# Editing an antibody against a Bacillota tail fiber protein

The target is a tail fiber protein from Bacillota.

Target sequence: MQNVGEIKLFAYDDVPCGYLECRGQKLEIVKYPKLYMMIGSKYGDCDERHFYLPNLSAEVPTGMRYCIAYMGEVPRINDEGEEK

Starting antibody Fv, numbered sequentially along each chain: VH: DVQLQESGPSLVKPSQTLSLTCSVTGDSITNDHWSWIRKFPGNRLEYMGYVSSRGRTLYNPSLKSRISITRDTSKNQYYLDLNSVTTEDTATYYCANLNRDYWGQGTLVTVSA VL: DIVLTQSPATLSVTPGNSVSLSCRASQSVDENLHWYQQKSHESPRLLIKFASERVSGIPSRFSGSGSGTDFTLSINSVETEDFGMYFCQQGYLFPYTFGGGTKLEIK

Computed backbone of the complex, before any changes:
Amino acid sequence: MQNVGEIKLFAYDDVPCGYLECRGQKLEIVKYPKLYMMIGSKYGDCDERHFYLPNLSAEVPTGMRYCIAYMGEVPRINDEGEEK
Amino acid sequence: DVQLQESGPSLVKPSQTLSLTCSVTGDSITNDHWSWIRKFPGNRLEYMGYVSSRGRTLYNPSLKSRISITRDTSKNQYYLDLNSVTTEDTATYYCANLNRDYWGQGTLVTVSA
Amino acid sequence: DIVLTQSPATLSVTPGNSVSLSCRASQSVDENLHWYQQKSHESPRLLIKFASERVSGIPSRFSGSGSGTDFTLSINSVETEDFGMYFCQQGYLFPYTFGGGTKLEIK
């Protein structure tokens, strides 16, 4: 089971189950509560019901895609890596 | 070895605010996400909401206007405030982290005149 | 909210026999369905996560299956320590919700 919020590069056309392609899309918090738990409004301010994914589409090798896990285990946070 | 312990009053009068504390030992609360869950008479469980490692909250819409979850990182504690309680808020309250299967022992709060 | 309906409400079993507990969701939760045990005067304990993944330290007689809307917790050869309440919980859509529980009791 993958970690929520981890980003992987896939060489095939399909987006695997439990992942979303990182195209900067606006998501409903209630539909992606664990992902919101991890990334919040880091990739842009929105309203009380939504948040944004990162947009990595300009950085992807041809024919590949970056995808973020929205389902899986919630990782522990390292205190030294924590931003306040 | 993370442990959670609820504390607060066992009896609250209608219209008052129910206030509970969860004391966390064995880890910093800034390292994880923390929840309140309650169990009503008759074994119905309700997820009330969480506070994230960065202090963001998400509340069950059934409680949105009445619930507040806050924390004090210097004390390693997080809190539940539930305003304007009625007898229907009588339940056993748990502090919990479902992602880790952490639970406190639970504290029964009775709302009665 | 996603409603989880557990059946039966009570299941009486002689130790050594096998049982299955049902949880049905009001809409698909994919595999984001988890099973908890709660004994009298204790806090809940997670048994199975993501429909079928047994938690470390949980006896192999516990297993879970299903996806979408129909889920089963199976206990092969029930032991006396297994009696108590069992709850399913979905983590697919906020607010997270729990089933009404199945009481497993000695026959």

Nothing here is measured: the structures are computed, and each change in binding reflects how a structure predictor rates that variant's interface.

## 1. H:R100Q

H:R100Q ranks worse than the starting design, our first reference. (H: and L: mark the antibody's heavy and light chains; unprefixed residues are the target's.) In CDR-H3, H:R100 hydrogen-bonds to the backbone of V74 and P75 and lies against R76. With glutamine, the model cannot place the antibody reliably. The shorter, neutral side chain probably cannot replace arginine's reach and hydrogen-bond donors.

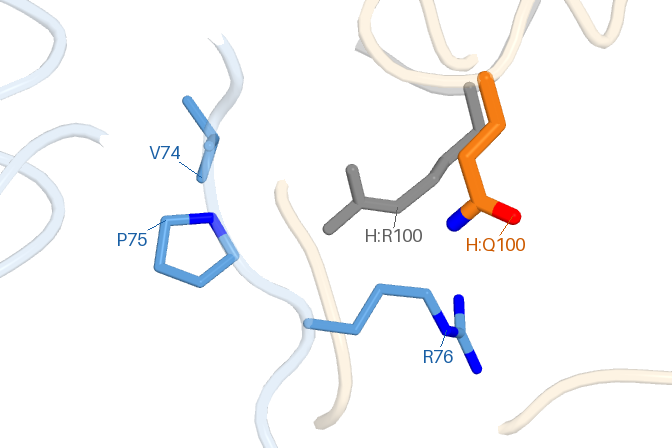
H:R100Q beside V74, P75 and R76, with the old side chain gray, the new one orange and target residues blue. In every panel, a dashed line is a polar contact in that particular model; the description keeps to bonds found in a majority of the models.

## 2. H:T30N/H:N31L

With H:T30N/H:N31L in CDR-H1, the ranking hardly moves, and the reference stays. H:T30 loses its hydrogen bond to D79, and the asparagine finds no lasting partner. H:L31 rests against D79, giving up the backbone pairing that H:N31 makes with I77. H:R100 also sits near the like-charged R76. This edge of the interface appears to tolerate some rearrangement.

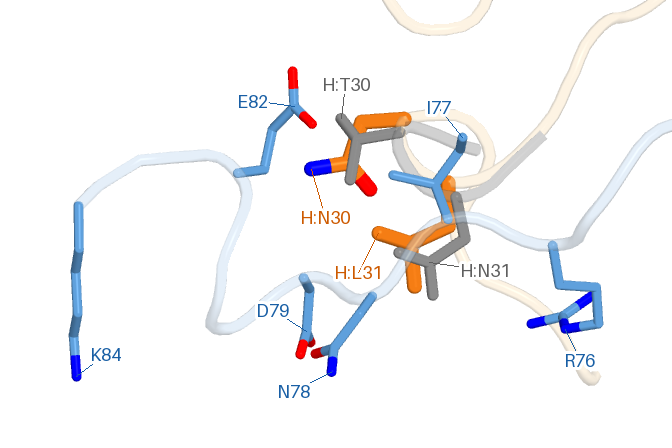
H:T30N/H:N31L with R76, I77, N78, D79, E82 and K84.

## 3. H:N31F/H:R56W

H:N31F/H:R56W weakens the modelled interaction and is set aside. In the reference, H:N31 pairs with the I77 backbone, while H:R56 in CDR-H2 hydrogen-bonds to the backbone of Y36 and M37. The variant has no dependable placement. Bulky rings may suit these polar contacts poorly, but either edit could be responsible.

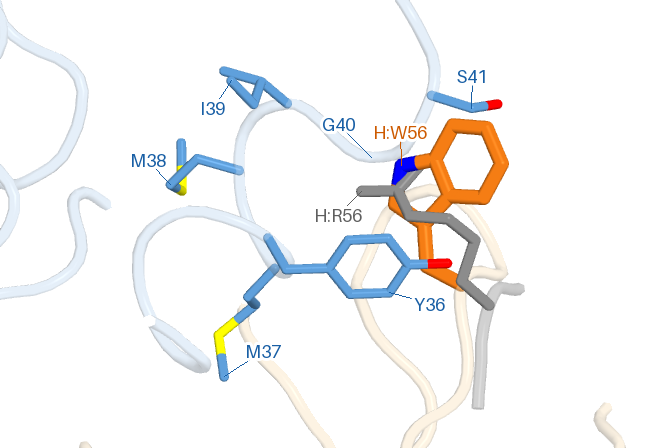
H:R56W beside the target stretch from Y36 to S41.

## 4. L:Y92M

L:Y92M, in CDR-L3, ranks better and becomes the reference. Tyrosine and methionine alike only graze V30, K31 and P33, so the contacts do not explain the gain.

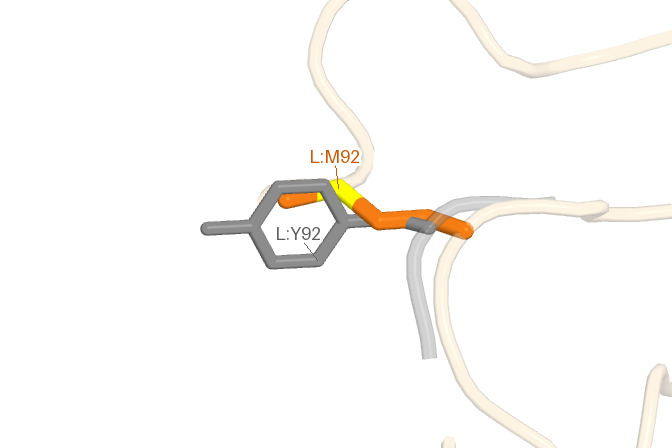
L:Y92M, with no target residue near enough to be drawn.

## 5. H:R56N/L:L93M

The modelled interaction gets stronger with H:R56N/L:L93M, and both edits are carried forward. H:N56 keeps the hydrogen bond to the Y36 backbone and now lies against that residue, though it gives up arginine's contacts with M37 and G40. L:M93 touches V30 as well as K31.

Elsewhere, H:Y50 gains hydrogen bonds to the backbone of P33 and M37, and H:N31 to that of D79. A compact polar residue at H:56 may let CDR-H2 settle more closely, although the two edits cannot be credited separately.

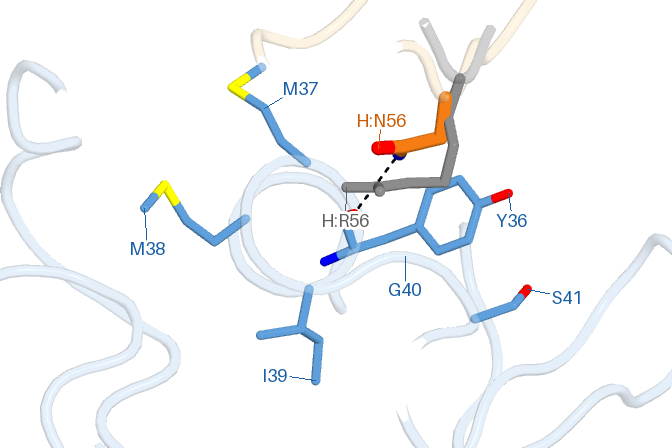
H:R56N beside target residues Y36 through S41.

## 6. H:R54Y/H:N56Y/L:F94L

H:R54Y/H:N56Y/L:F94L ranks far worse, leaving design 5 as the reference. There, H:R54 sits near the like-charged K42, H:N56 bonds to the Y36 backbone, and L:F94 pairs with the V30 backbone while touching P33. The variant's position is too uncertain to read new contacts. As in design 3, an aromatic at H:56 accompanies a loss, but it is again not the only edit.

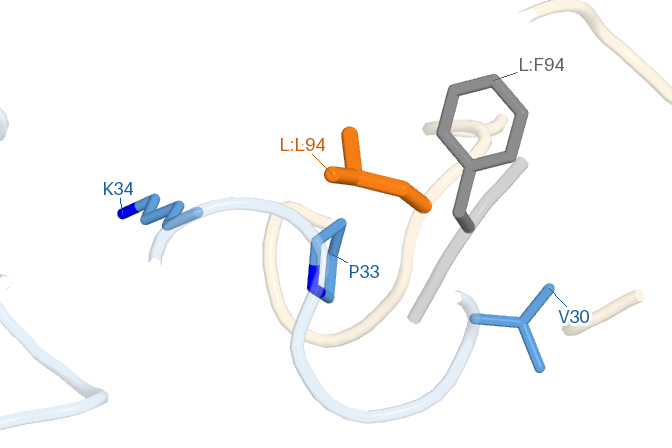
L:F94L with V30, P33 and K34, the variant laid onto the reference pose.

## 7. L:D30L

L:D30L makes the modelled interaction much weaker and is dropped. The aspartate, in CDR-L1, only brushes M71, yet with leucine the model finds no convincing docking. So faint a contact does not account for so large an effect.

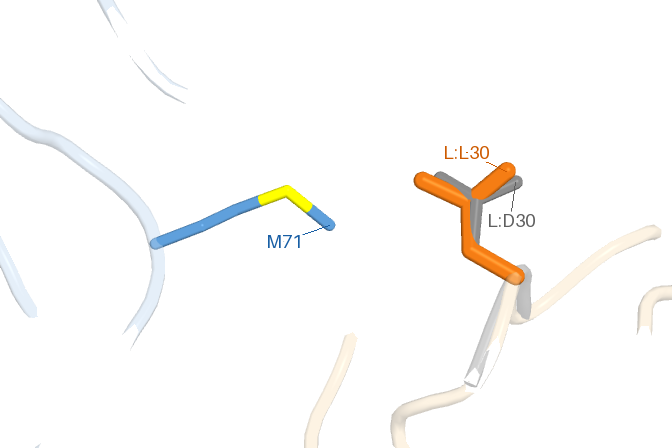
L:D30L near M71, superimposed on the reference pose.

## 8. H:N31S/L:N32D/L:F94A

H:N31S/L:N32D/L:F94A ranks better and takes over as the reference. H:S31 retains the backbone pairing with I77 and adds a hydrogen bond to that backbone, while the contacts with D79 go. In CDR-L1, L:N32 only skims K34 and M71, whereas L:D32 forms a salt bridge with K34. L:A94 preserves the backbone bond to V30 and the contacts with V30 and P33, so these do not need a ring.

Pairing an acid with the lysine is a plausible source of the gain, though the three edits arrive together.

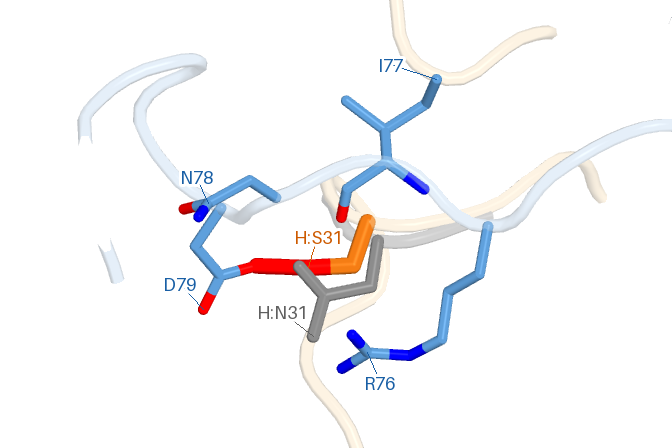
H:N31S with R76, I77, N78 and D79.

## 9. H:S28T/H:N99R

After H:S28T/H:N99R, the modelled interaction is far weaker, so design 8 stands. H:28 stays at the fringe of D79 as either residue. H:R99 keeps asparagine's contact with V74 but also presses against R76, bringing positive charges together. H:H33 gains contact with V74, while H:R100 loses its hydrogen bonds to V74 and P75. Repulsion and a disturbed CDR-H3 are the likely causes.

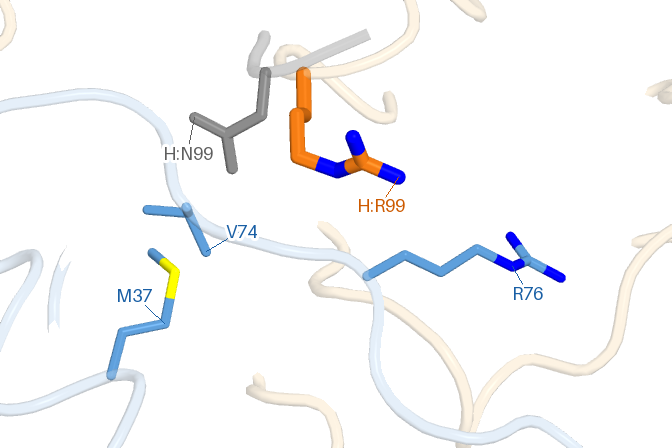
H:N99R with M37, V74 and R76.

## 10. L:D30F/L:M93Y

L:D30F/L:M93Y strengthens the modelled interaction, and both edits join the reference. L:D30 by now lies against M71, and phenylalanine keeps that contact. L:Y93 rests on K31, as methionine does. L:M92 gains contact with Y70, and H:T30 hydrogen-bonds to D79.

Aromatic faces generally pair well with methionine and with lysine's long side chain, which may help here. Greasiness alone seems insufficient at L:30, given leucine's result in design 7, although that reference had different neighbors, including L:N32.

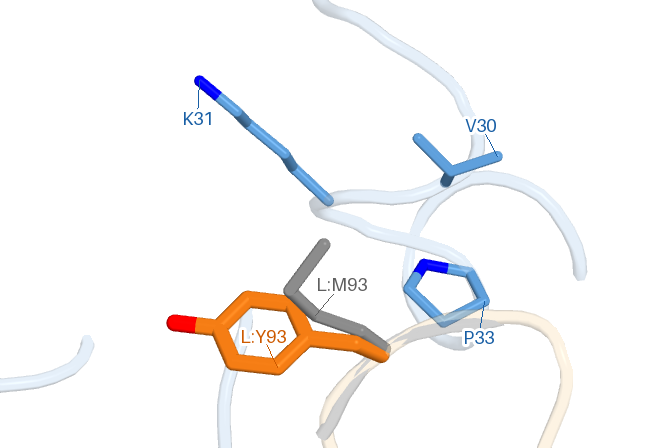
L:M93Y with V30, K31 and P33.

## 11. H:S52W/L:F30W/L:D32Y

The ranking falls sharply with H:S52W/L:F30W/L:D32Y, and none of the edits is kept. In the reference, H:S52 in CDR-H2 touches M37, L:F30 touches M71, and L:D32 pairs with K34. The model cannot settle on a placement for the variant. Tyrosine removes the salt bridge's negative charge, and all three larger side chains may crowd the interface.

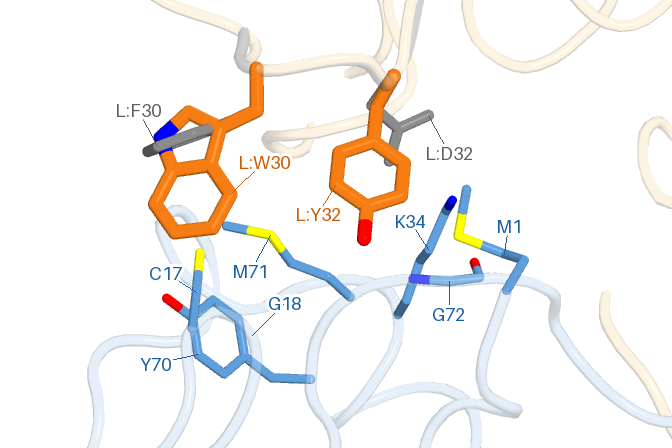
L:F30W/L:D32Y laid onto the reference pose, with M1, C17, G18, K34, Y70, M71 and G72.

## 12. H:S31N/H:R54P/L:A94V

H:S31N/H:R54P/L:A94V also ranks far worse than design 10 and is discarded. H:N31 keeps the backbone pairing with I77 but lacks serine's additional bond. H:P54 touches M38 instead of I39 and K42, and L:V94 makes the same contacts as alanine.

H:H33 gains contacts with V74 and P75, and H:S52 a bond to the M37 backbone. However, H:T30 loses D79, and H:R100 again loses its bonds to V74 and P75. Proline may reshape CDR-H2 and shift the heavy chain, outweighing any relief from removing a positive charge near K42.

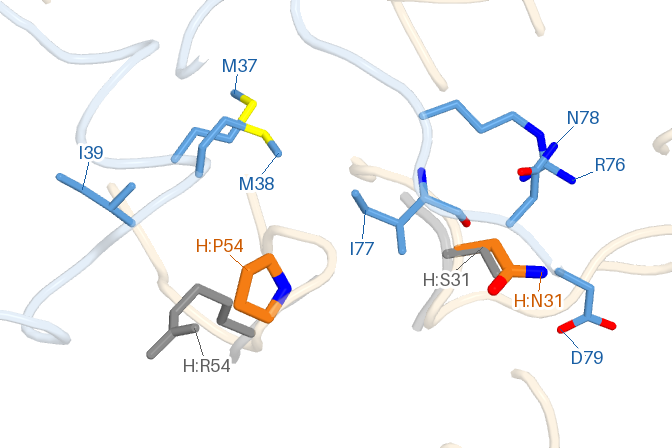
H:S31N/H:R54P with M37 to I39 and R76 to D79.

## 13. L:D32L

With L:D32L, the modelled interaction gets much weaker, and the reference is unchanged. Leucine cannot form aspartate's salt bridge with K34, and the docking becomes uncertain. This lone edit suggests that K34 needs a polar partner: asparagine serves in earlier references, but a hydrocarbon side chain offers its charge nothing.

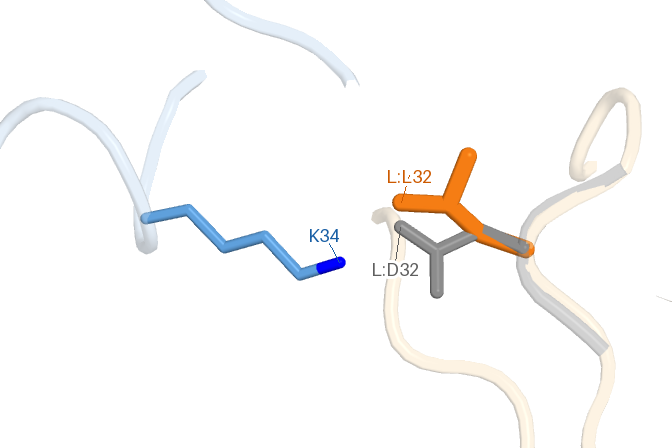
L:D32L beside K34, superimposed on the reference pose.

## 14. H:S31A/L:Y96F

H:S31A/L:Y96F ranks about level with the reference and is not adopted. Each edit removes a hydroxyl. H:A31 loses serine's extra bond but keeps the backbone pairing with I77, and L:F96 in CDR-L3 meets P33 just as tyrosine does. Neither hydroxyl appears essential.

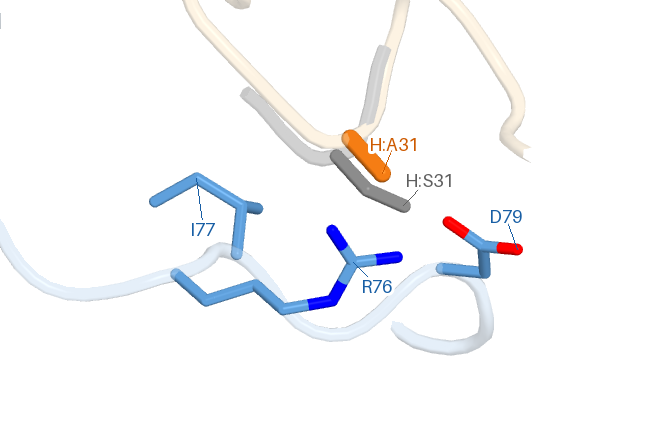
H:S31A with R76, I77 and D79.

## 15. H:Y50W/L:Y93W

H:Y50W/L:Y93W leaves the modelled interaction essentially unchanged, so the reference stays. In CDR-H2, H:W50 lies against Y36 and M37 but lacks tyrosine's hydrogen bonds to the P33 and M37 backbone. L:W93 still covers K31. H:S31 loses its extra bond to I77, H:N56 its packing with Y36, and H:L58 its contact with P33. The larger rings may roughly compensate for these losses.

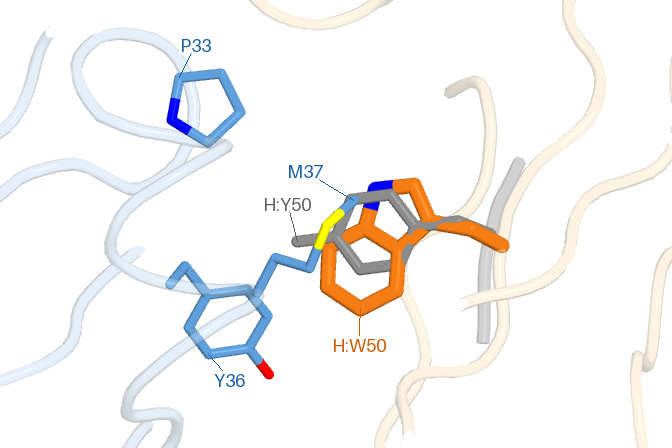
H:Y50W with P33, Y36 and M37.

## What this target wants

The best overall is design 10, which ranks far better than the start and has a confidently predicted interface. It carries H:N31S/H:R56N/L:D30F/L:N32D/L:Y92M/L:L93Y/L:F94A.

Its sequence: VH: DVQLQESGPSLVKPSQTLSLTCSVTGDSITSDHWSWIRKFPGNRLEYMGYVSSRGNTLYNPSLKSRISITRDTSKNQYYLDLNSVTTEDTATYYCANLNRDYWGQGTLVTVSA VL: DIVLTQSPATLSVTPGNSVSLSCRASQSVFEDLHWYQQKSHESPRLLIKFASERVSGIPSRFSGSGSGTDFTLSINSVETEDFGMYFCQQGMYAPYTFGGGTKLEIK

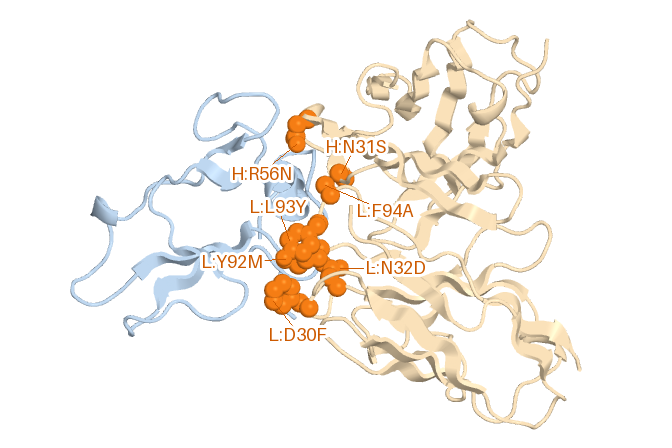
The whole complex, with the target pale blue, the antibody pale orange and side chains that differ from the start as orange spheres.

The predictions most clearly favor arginine at H:100, bonding to the V74 and P75 backbone, and aspartate at L:32, facing K34. Further salt bridges join H:D27 and H:D32 to R76, and L:K49 to E73, though no edit tests them.

Around these anchors, the predictions favor a compact polar residue at H:56 for the Y36 backbone, methionine at L:92 near Y70 and M71, and aromatics at H:50, L:30, L:93 and L:96 against M37, M71, K31 and P33, respectively. Small residues suffice at H:31 and L:94, whose backbones pair with I77 and V30. Much of this evidence comes from combined edits.

The predictions argue against glutamine at H:100 and leucine at L:30 or L:32. Less certainly, they disfavor arginine at H:99 beside R76, proline at H:54, and bulky rings at H:52, H:56 or L:32.